Q: What is the target, and where does the binder sit?

A: It is a Rap1a immunity protein domain-containing protein from Chromohalobacter. A 63-residue, two-helix minibinder lies against a site made of helices and nearby loops. The structures and effects on binding are all computed: presumably reasonable guesses, but not measurements.

Q: Here is the target sequence: MVGEKRHGIRQAWGVALIVGLGLGGGGNAWGYFYNGADLLDFQQHYQQFRDGKAYDTSKFFTYTGYVLGVFDRLEAEESICAPGDIQGRDVLNDVAHYLDNTPGSWNDAASDVVTDALQDAYACQ

And the starting binder: SRRERFFRLLELAAEGLELVKQIQEGQAANAKYGATPASEAKIERLLEQLAETVDEFEELFDD

Structure prediction before any mutation:
């Protein structure tokens, strides 16, 4: 059992890419008033994670936590109707796709953008 | 259940963000006031915890 290559150093290296501090524009995280453009920036780091590339861990977790948190609330409220076999990656990718294809949303509040994306993707009908 | 998996992903994301916040605060303090052996050891510990958090997220994400 050799865990060094998958769990230790390489993951610490990828996580040490919190060095994405190079984005100098350290806005406040979390529910302050991110807009769609902020969320699009975070979503790029989620895609880098998907691609096995270096990514900013803060932006990655901000995107994944934000989207899944909104999804969890909307599902609890029954305002969306996701398939029973939906996976976390499906939700994250559907919002990413929405962000990429709705530039008009980039000035809207991030919570509204994610809500609109999820209600569009998982309409209860 | 997939709902339990989603809740775990949310917990990991929240934990990861808290760890990043503490690391960034420690790095900023070190940059401003100078690092000490204690402050460097704390950051190293947090980086290890963050790596474990990412690893668990990846395992659940790859289901």
């Amino acid at each position: 059992m050799v865990g060094e290559k998958r769990h230790g150093i390489r993951q610490a290296w990828g996580v040490a890419l919190i060095v994405g501090l190079g984005l100098g524009g350290g806005g406040n995280a979390w529910g302050y008033f991110y807009n769609g453009a902020d969320l699009l920036d975070f979503q790029q780091h989620y895609q880098q994670f998907r691609d096995g590339k270096a990514y900013d861990t803060s932006k990655f977790f901000t995107y994944t936590g934000y989207v899944l948190g909104v999804f969890d609330r909307l599902e609890a409220e029954e305002s969306i109707c996701a398939p029973g076999d939906i996976q976390g990656r499906d939700v994250l990718n559907d919002v990413a796709h929405y962000l990429d294809n709705t530039p008009g949303s980039w000035n809207d509040a991030a919570s509204d953008v994610v809500t609109d994306a999820l209600q569009d993707a998982y309409a209860c009908q | 259940s997939r709902r339990e998996r989603f809740f775990r992903l949310l917990e990991l994301a929240a934990e990861g963000l808290e760890l990043v916040k503490q690391i960034q605060e420690g790095q900023a303090a070190n940059a401003k006031y100078g690092a000490t052996p204690a402050s460097e050891a704390k950051i190293e510990r947090l980086l290890e915890q963050l790596a474990e958090t990412v690893d668990e997220f990846e395992e659940l994400f790859d289901d």

Each variant mutates the working design, the best binder so far. What does F57I do?

A: Binder F57, on helix 2, rests against target F49, F60, F61 and T64. The modelled interface deteriorates sharply. No reliable pose emerges, but isoleucine probably cannot fill this aromatic patch as a ring does.

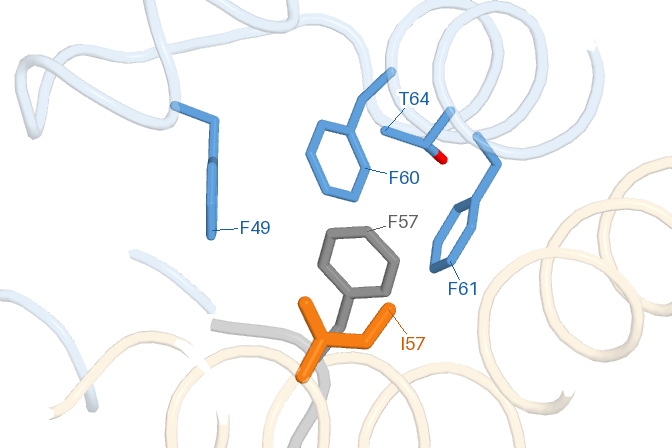
F57I beside target F49, F60, F61 and T64, with the old side chain gray, the new one orange and target residues blue. In every panel, a dashed line is a polar contact in that particular model; the description keeps to bonds found in a majority of the models.

Q: What about L17V?

A: Binder L17, on helix 1, touches target S58, F61 and T62. With valine the modelled interface deteriorates, and the binder's placement is uncertain. The shorter side chain may not reach that surface.

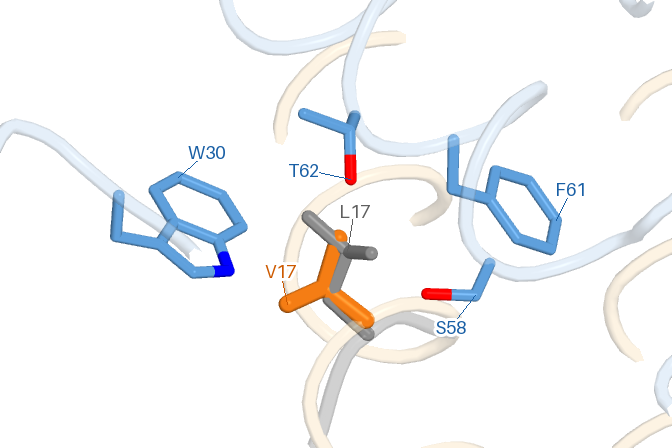
L17V laid onto the earlier pose, with target W30, S58, F61 and T62.

Q: And I23N?

A: I23, on helix 1, has no consistent target contact. Even so, the modelled interface deteriorates greatly, leaving no dependable pose. Contacts do not explain this; asparagine may destabilize the helix.

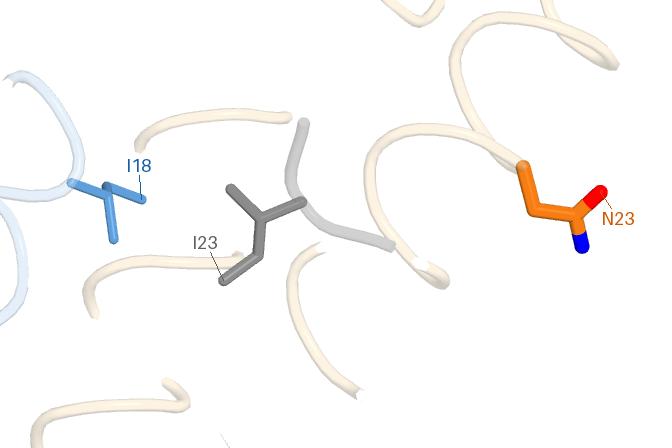
I23N laid onto the earlier pose, near target I18.

Q: How does A13Q/F61A fare?

A: A13, on helix 1, grazes target F61, T64 and G65. The binder's own F61, on helix 2, contacts target Y46, F49, R50, R89 and L92. The modelled interface deteriorates severely, with no clear pose. Crowding at 13 or a cavity at 61 could be responsible.

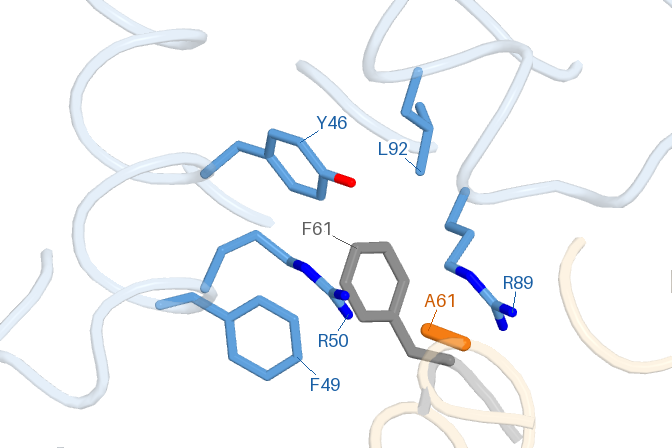
Binder F61A with target Y46, F49, R50, R89 and L92.

Q: What happens with A51Q?

A: A51, on helix 2, just brushes target Q11 and A12. The modelled interface improves, and A51Q joins the working design. Glutamine meets target L17, so its longer reach probably helps.

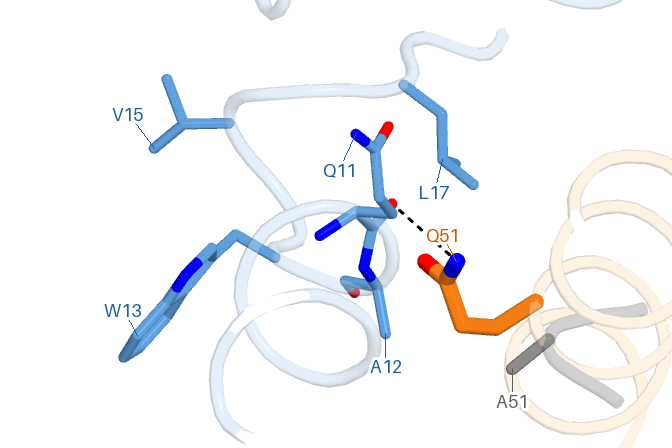
A51Q with target Q11, A12, W13, V15 and L17.

Q: And D63H?

A: D63, the binder's last residue, hydrogen-bonds through its backbone to target Q87. The modelled interface is essentially unchanged, so D63 stays. Histidine keeps that bond, which presumably needs no particular side chain.

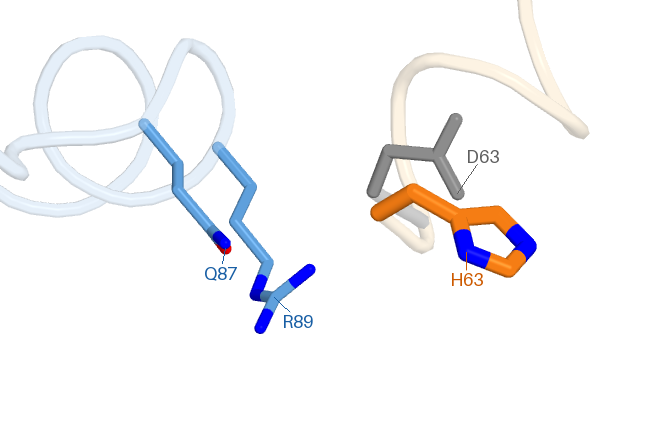
D63H with target Q87 and R89.

Q: What does L17F/E58F do?

A: Binder L17 here touches target W30, S58 and F61, while E58, on helix 2, lies against target F49. The modelled interface deteriorates badly, and the binder cannot be placed reliably. Either ring may be too bulky.

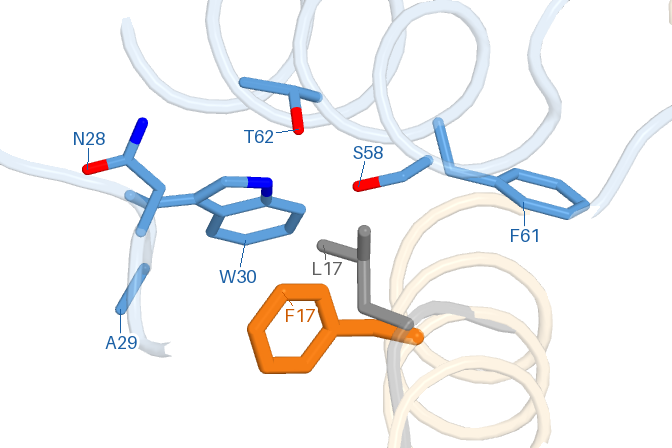
L17F laid onto the earlier pose, near target W30, S58, F61 and T62.

Q: What about L9M?

A: L9, on helix 1, leans on target L68. This time the modelled interface improves, and L9M is kept. Methionine has the same partner, but the binder shifts; a flexible, unbranched chain may let it settle better.

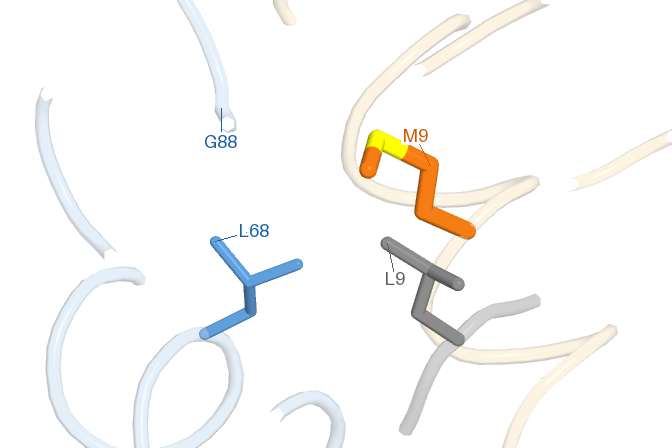
L9M with target L68 and G88.

Q: And Q27S/L50H?

A: Q27, on helix 1, skims target R10, and L50, on helix 2, contacts target T57. The modelled interface deteriorates steeply, without a trustworthy pose. A polar ring may suit the leucine's place poorly, though the mutations are not separated.

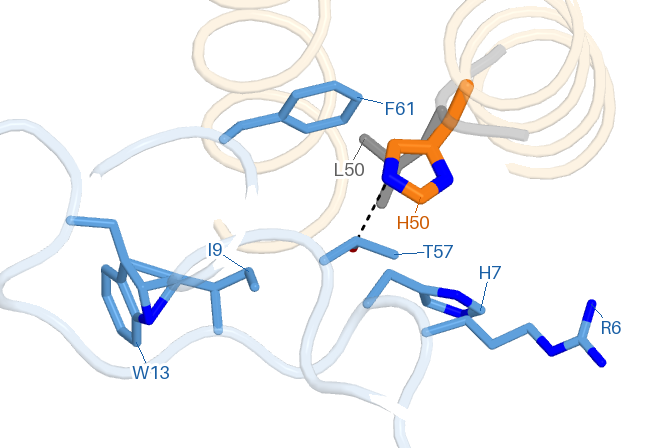
L50H with target residues including W13, T57 and F61.

Q: How does Q24K fare?

A: Q24, on helix 1, has no regular partner on the target. The modelled interface deteriorates. Lysine does reach target V19 and G20, so the contacts leave this unexplained; perhaps its charge is poorly accommodated on that uncharged loop.

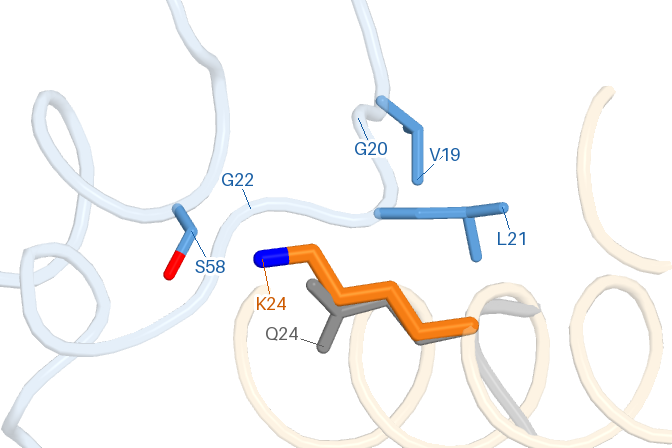
Q24K near target V19, G20 and L21, with the old binder laid onto the new pose.

Q: What happens with L17M/D63F?

A: Binder L17 meets target S58 and F61, and D63 has its backbone bond to target Q87. The modelled interface deteriorates sharply. Methionine keeps both partners, but F63 rests on target Q87 without the bond, and binder F6 loses target I86. Those losses may matter, and either mutation could cause them.

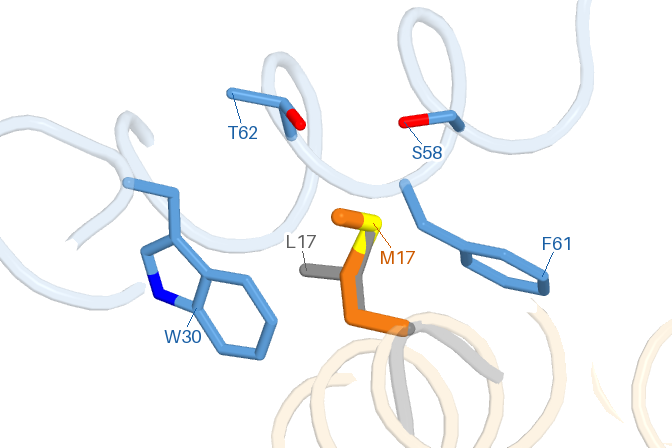
L17M near target W30, S58, F61 and T62, with the old binder laid onto the new pose.

Q: And Q24E/V54H?

A: Q24 lacks a lasting contact, whereas V54, on helix 2, sits against target F61. The modelled interface deteriorates greatly. E24 finds no partner, while H54 contacts target F49, Y55, F60 and F61, hydrogen-bonding to the tyrosine. The binder moves, so histidine may gain its contacts at the expense of the overall fit.

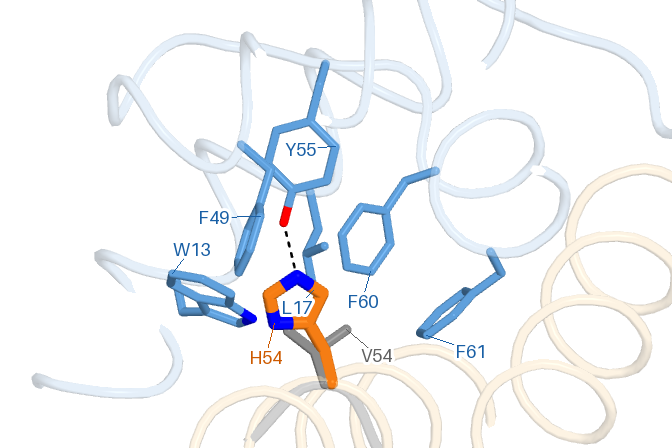
V54H among target F49, Y55, F60 and F61, with the old binder laid onto the new pose.

Q: What does L12Y/E40Q do?

A: L12, on helix 1, hardly reaches target F61, and E40, on helix 2, has no stable target contact. The modelled interface nonetheless deteriorates severely. Neither replacement gains a partner, and binder D63 loses its bond to target Q87. The local contacts offer no clear cause.

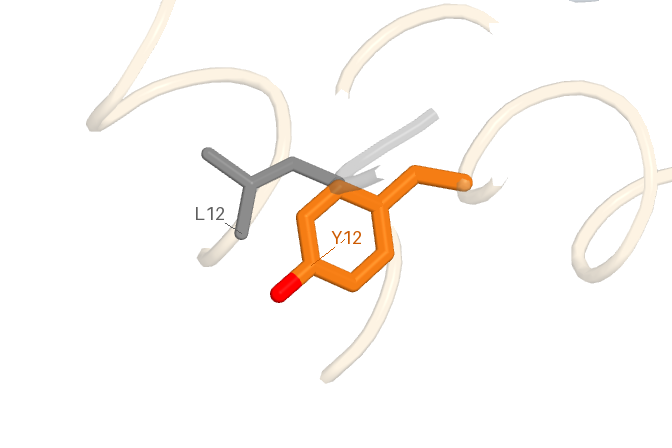
L12Y, with no target residue close enough to draw.

Q: What about R2M/F61L?

A: R2, on helix 1, forms a salt bridge with target E75, hydrogen-bonds to the target P83 backbone and touches target I86. Binder F61 lies against target Y46, F49, R50, R89 and L92. The modelled interface improves greatly, and both mutations enter the working design.

M2 retains only target I86, while L61 contacts target R50, G88 and R89. Binder L50 and Q51 gain contact with target L17, and binder V54 with target F49. The smaller leucine may let helix 2 seat better, but neither mutation is tested alone.

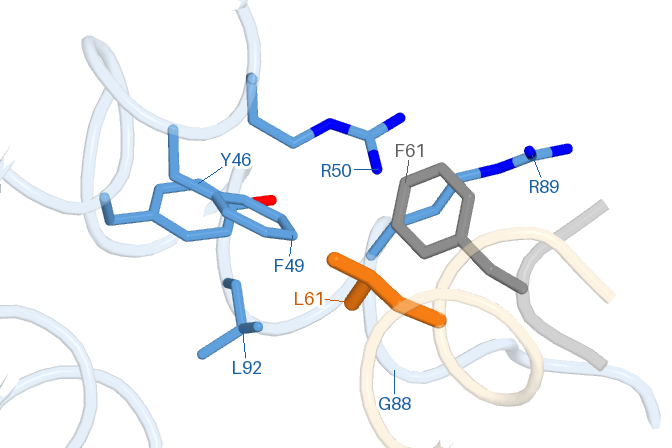
Binder F61L with target Y46, F49, R50, G88, R89 and L92.

Q: And V20I/L47V?

A: V20, on helix 1, touches target V19, T57 and S58; L47, on helix 2, touches target W13. The modelled interface holds about level, and neither mutation is kept. I20 retains target T57 and S58, V47 meets target V15, and binder I23 and Q24 lose their contacts with the target's V19–G20 loop. This edge seems to tolerate similar hydrophobic residues.

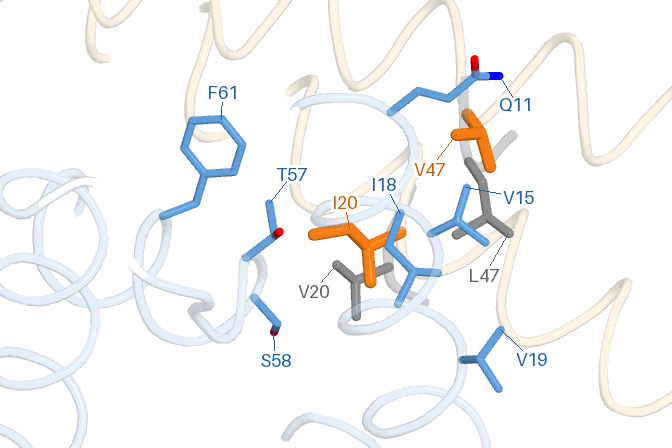
V20I/L47V near target V15, V19, T57 and S58.

Q: How does F6D fare?

A: F6, on helix 1, nestles among target L68, F71, I86, Q87, G88 and V91. With aspartate, the modelled interface deteriorates badly. Binder D62 gains a backbone bond to target R89, while binder Q51 loses target L17. D6 sits near the negative target E75, so repulsion probably compounds the emptying of a largely hydrophobic pocket.

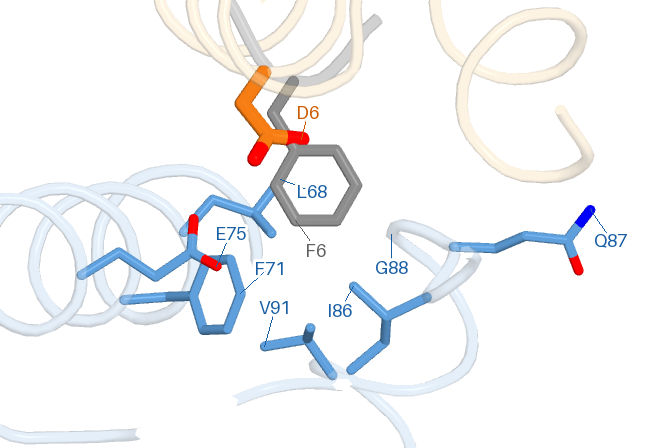
F6D near target L68, F71, E75, I86 and V91.

Q: What happens with M2R/L10I?

A: M2 touches target I86, and L10, on helix 1, covers target G65, L68 and G69. The modelled interface improves, and both are carried forward. R2 regains the salt bridge with target E75, while I10 keeps target L68 and G69. The charge pair, isoleucine's shape or both may help.

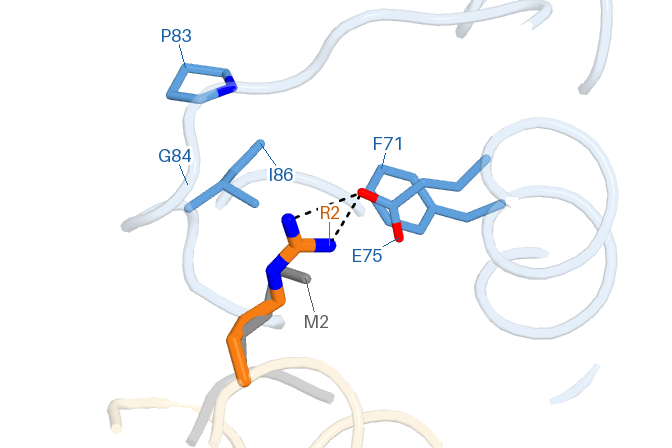
M2R with target F71, E75, P83, G84 and I86.

Q: And F6Y/E58V?

A: F6 occupies its pocket, and E58 rests on target F49. The modelled interface deteriorates steeply. V58 keeps its partner, but Y6 retains only target F71 and G88, hydrogen-bonding to the latter's backbone. Binder R2 gains a bond to the target G84 backbone, and binder L61 reaches target L92. The hydroxyl plausibly stops the ring from seating fully, although E58V may contribute.

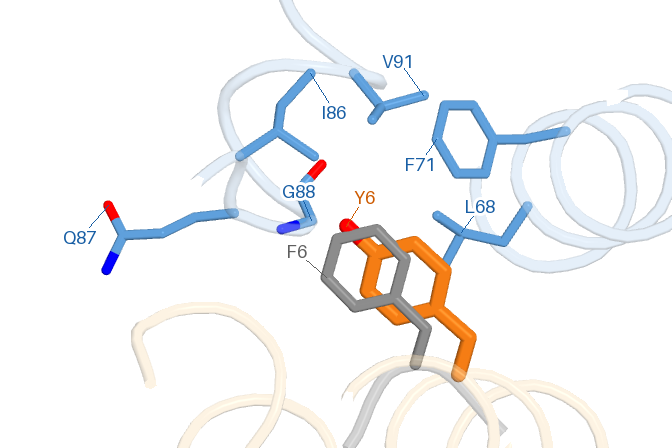
F6Y with target L68, F71, I86, Q87, G88 and V91.

Q: What does R2M/D63A do?

A: R2 pairs with target E75 and touches target I86; D63 now only grazes target Q87. The modelled interface changes little, so the working design stands. M2 contacts target F71 and I86, A63 makes a backbone bond to target Q87, and binder R5 bonds to the target I86 backbone. These may offset the lost salt bridge.

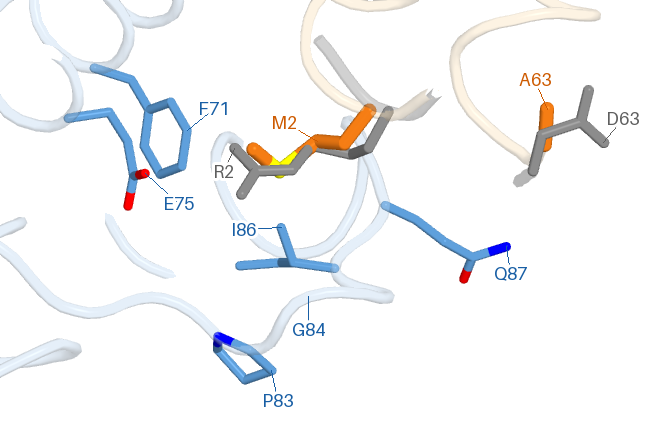
R2M/D63A near target F71, E75, I86 and Q87.

Q: Which design is best overall?

A: The one carrying L9M/L10I/A51Q/F61L. Its modelled interface improves greatly on the start and is predicted with confidence. Its sequence is: SRRERFFRMIELAAEGLELVKQIQEGQAANAKYGATPASEAKIERLLEQLQETVDEFEELLDD

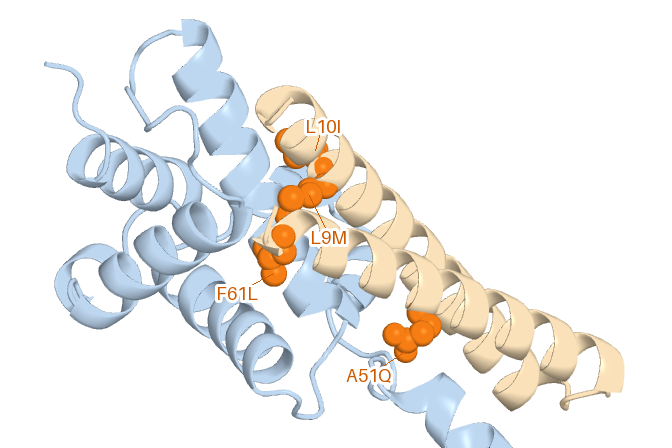
The final complex, target pale blue and binder pale orange, with side chains that differ from the start as orange spheres.

Q: What does this target want from a binder?

A: The predictions favor two phenylalanine anchors: binder F6 in the pocket around target L68, F71 and V91, and binder F57 against target F60, F61 and T64. Among the other binder positions, they favor methionine at 9, leucine at 17, isoleucine at 23 and glutamine at 51.

Paired mutations less firmly support alanine at 13 and aliphatic side chains at 10, 50, 54 and 61. Binder R2 and D62 form salt bridges with target E75 and R89 respectively, though methionine also appears acceptable at 2.

The predictions disfavor negative charge at binder position 6, shrinking 17 or 57, and lysine at 24. Variants with tyrosine at 6, or histidine at 50 or 54, also fare poorly, although each carries a second mutation. Overall, a close hydrophobic fit seems to count for more than an added hydrogen bond.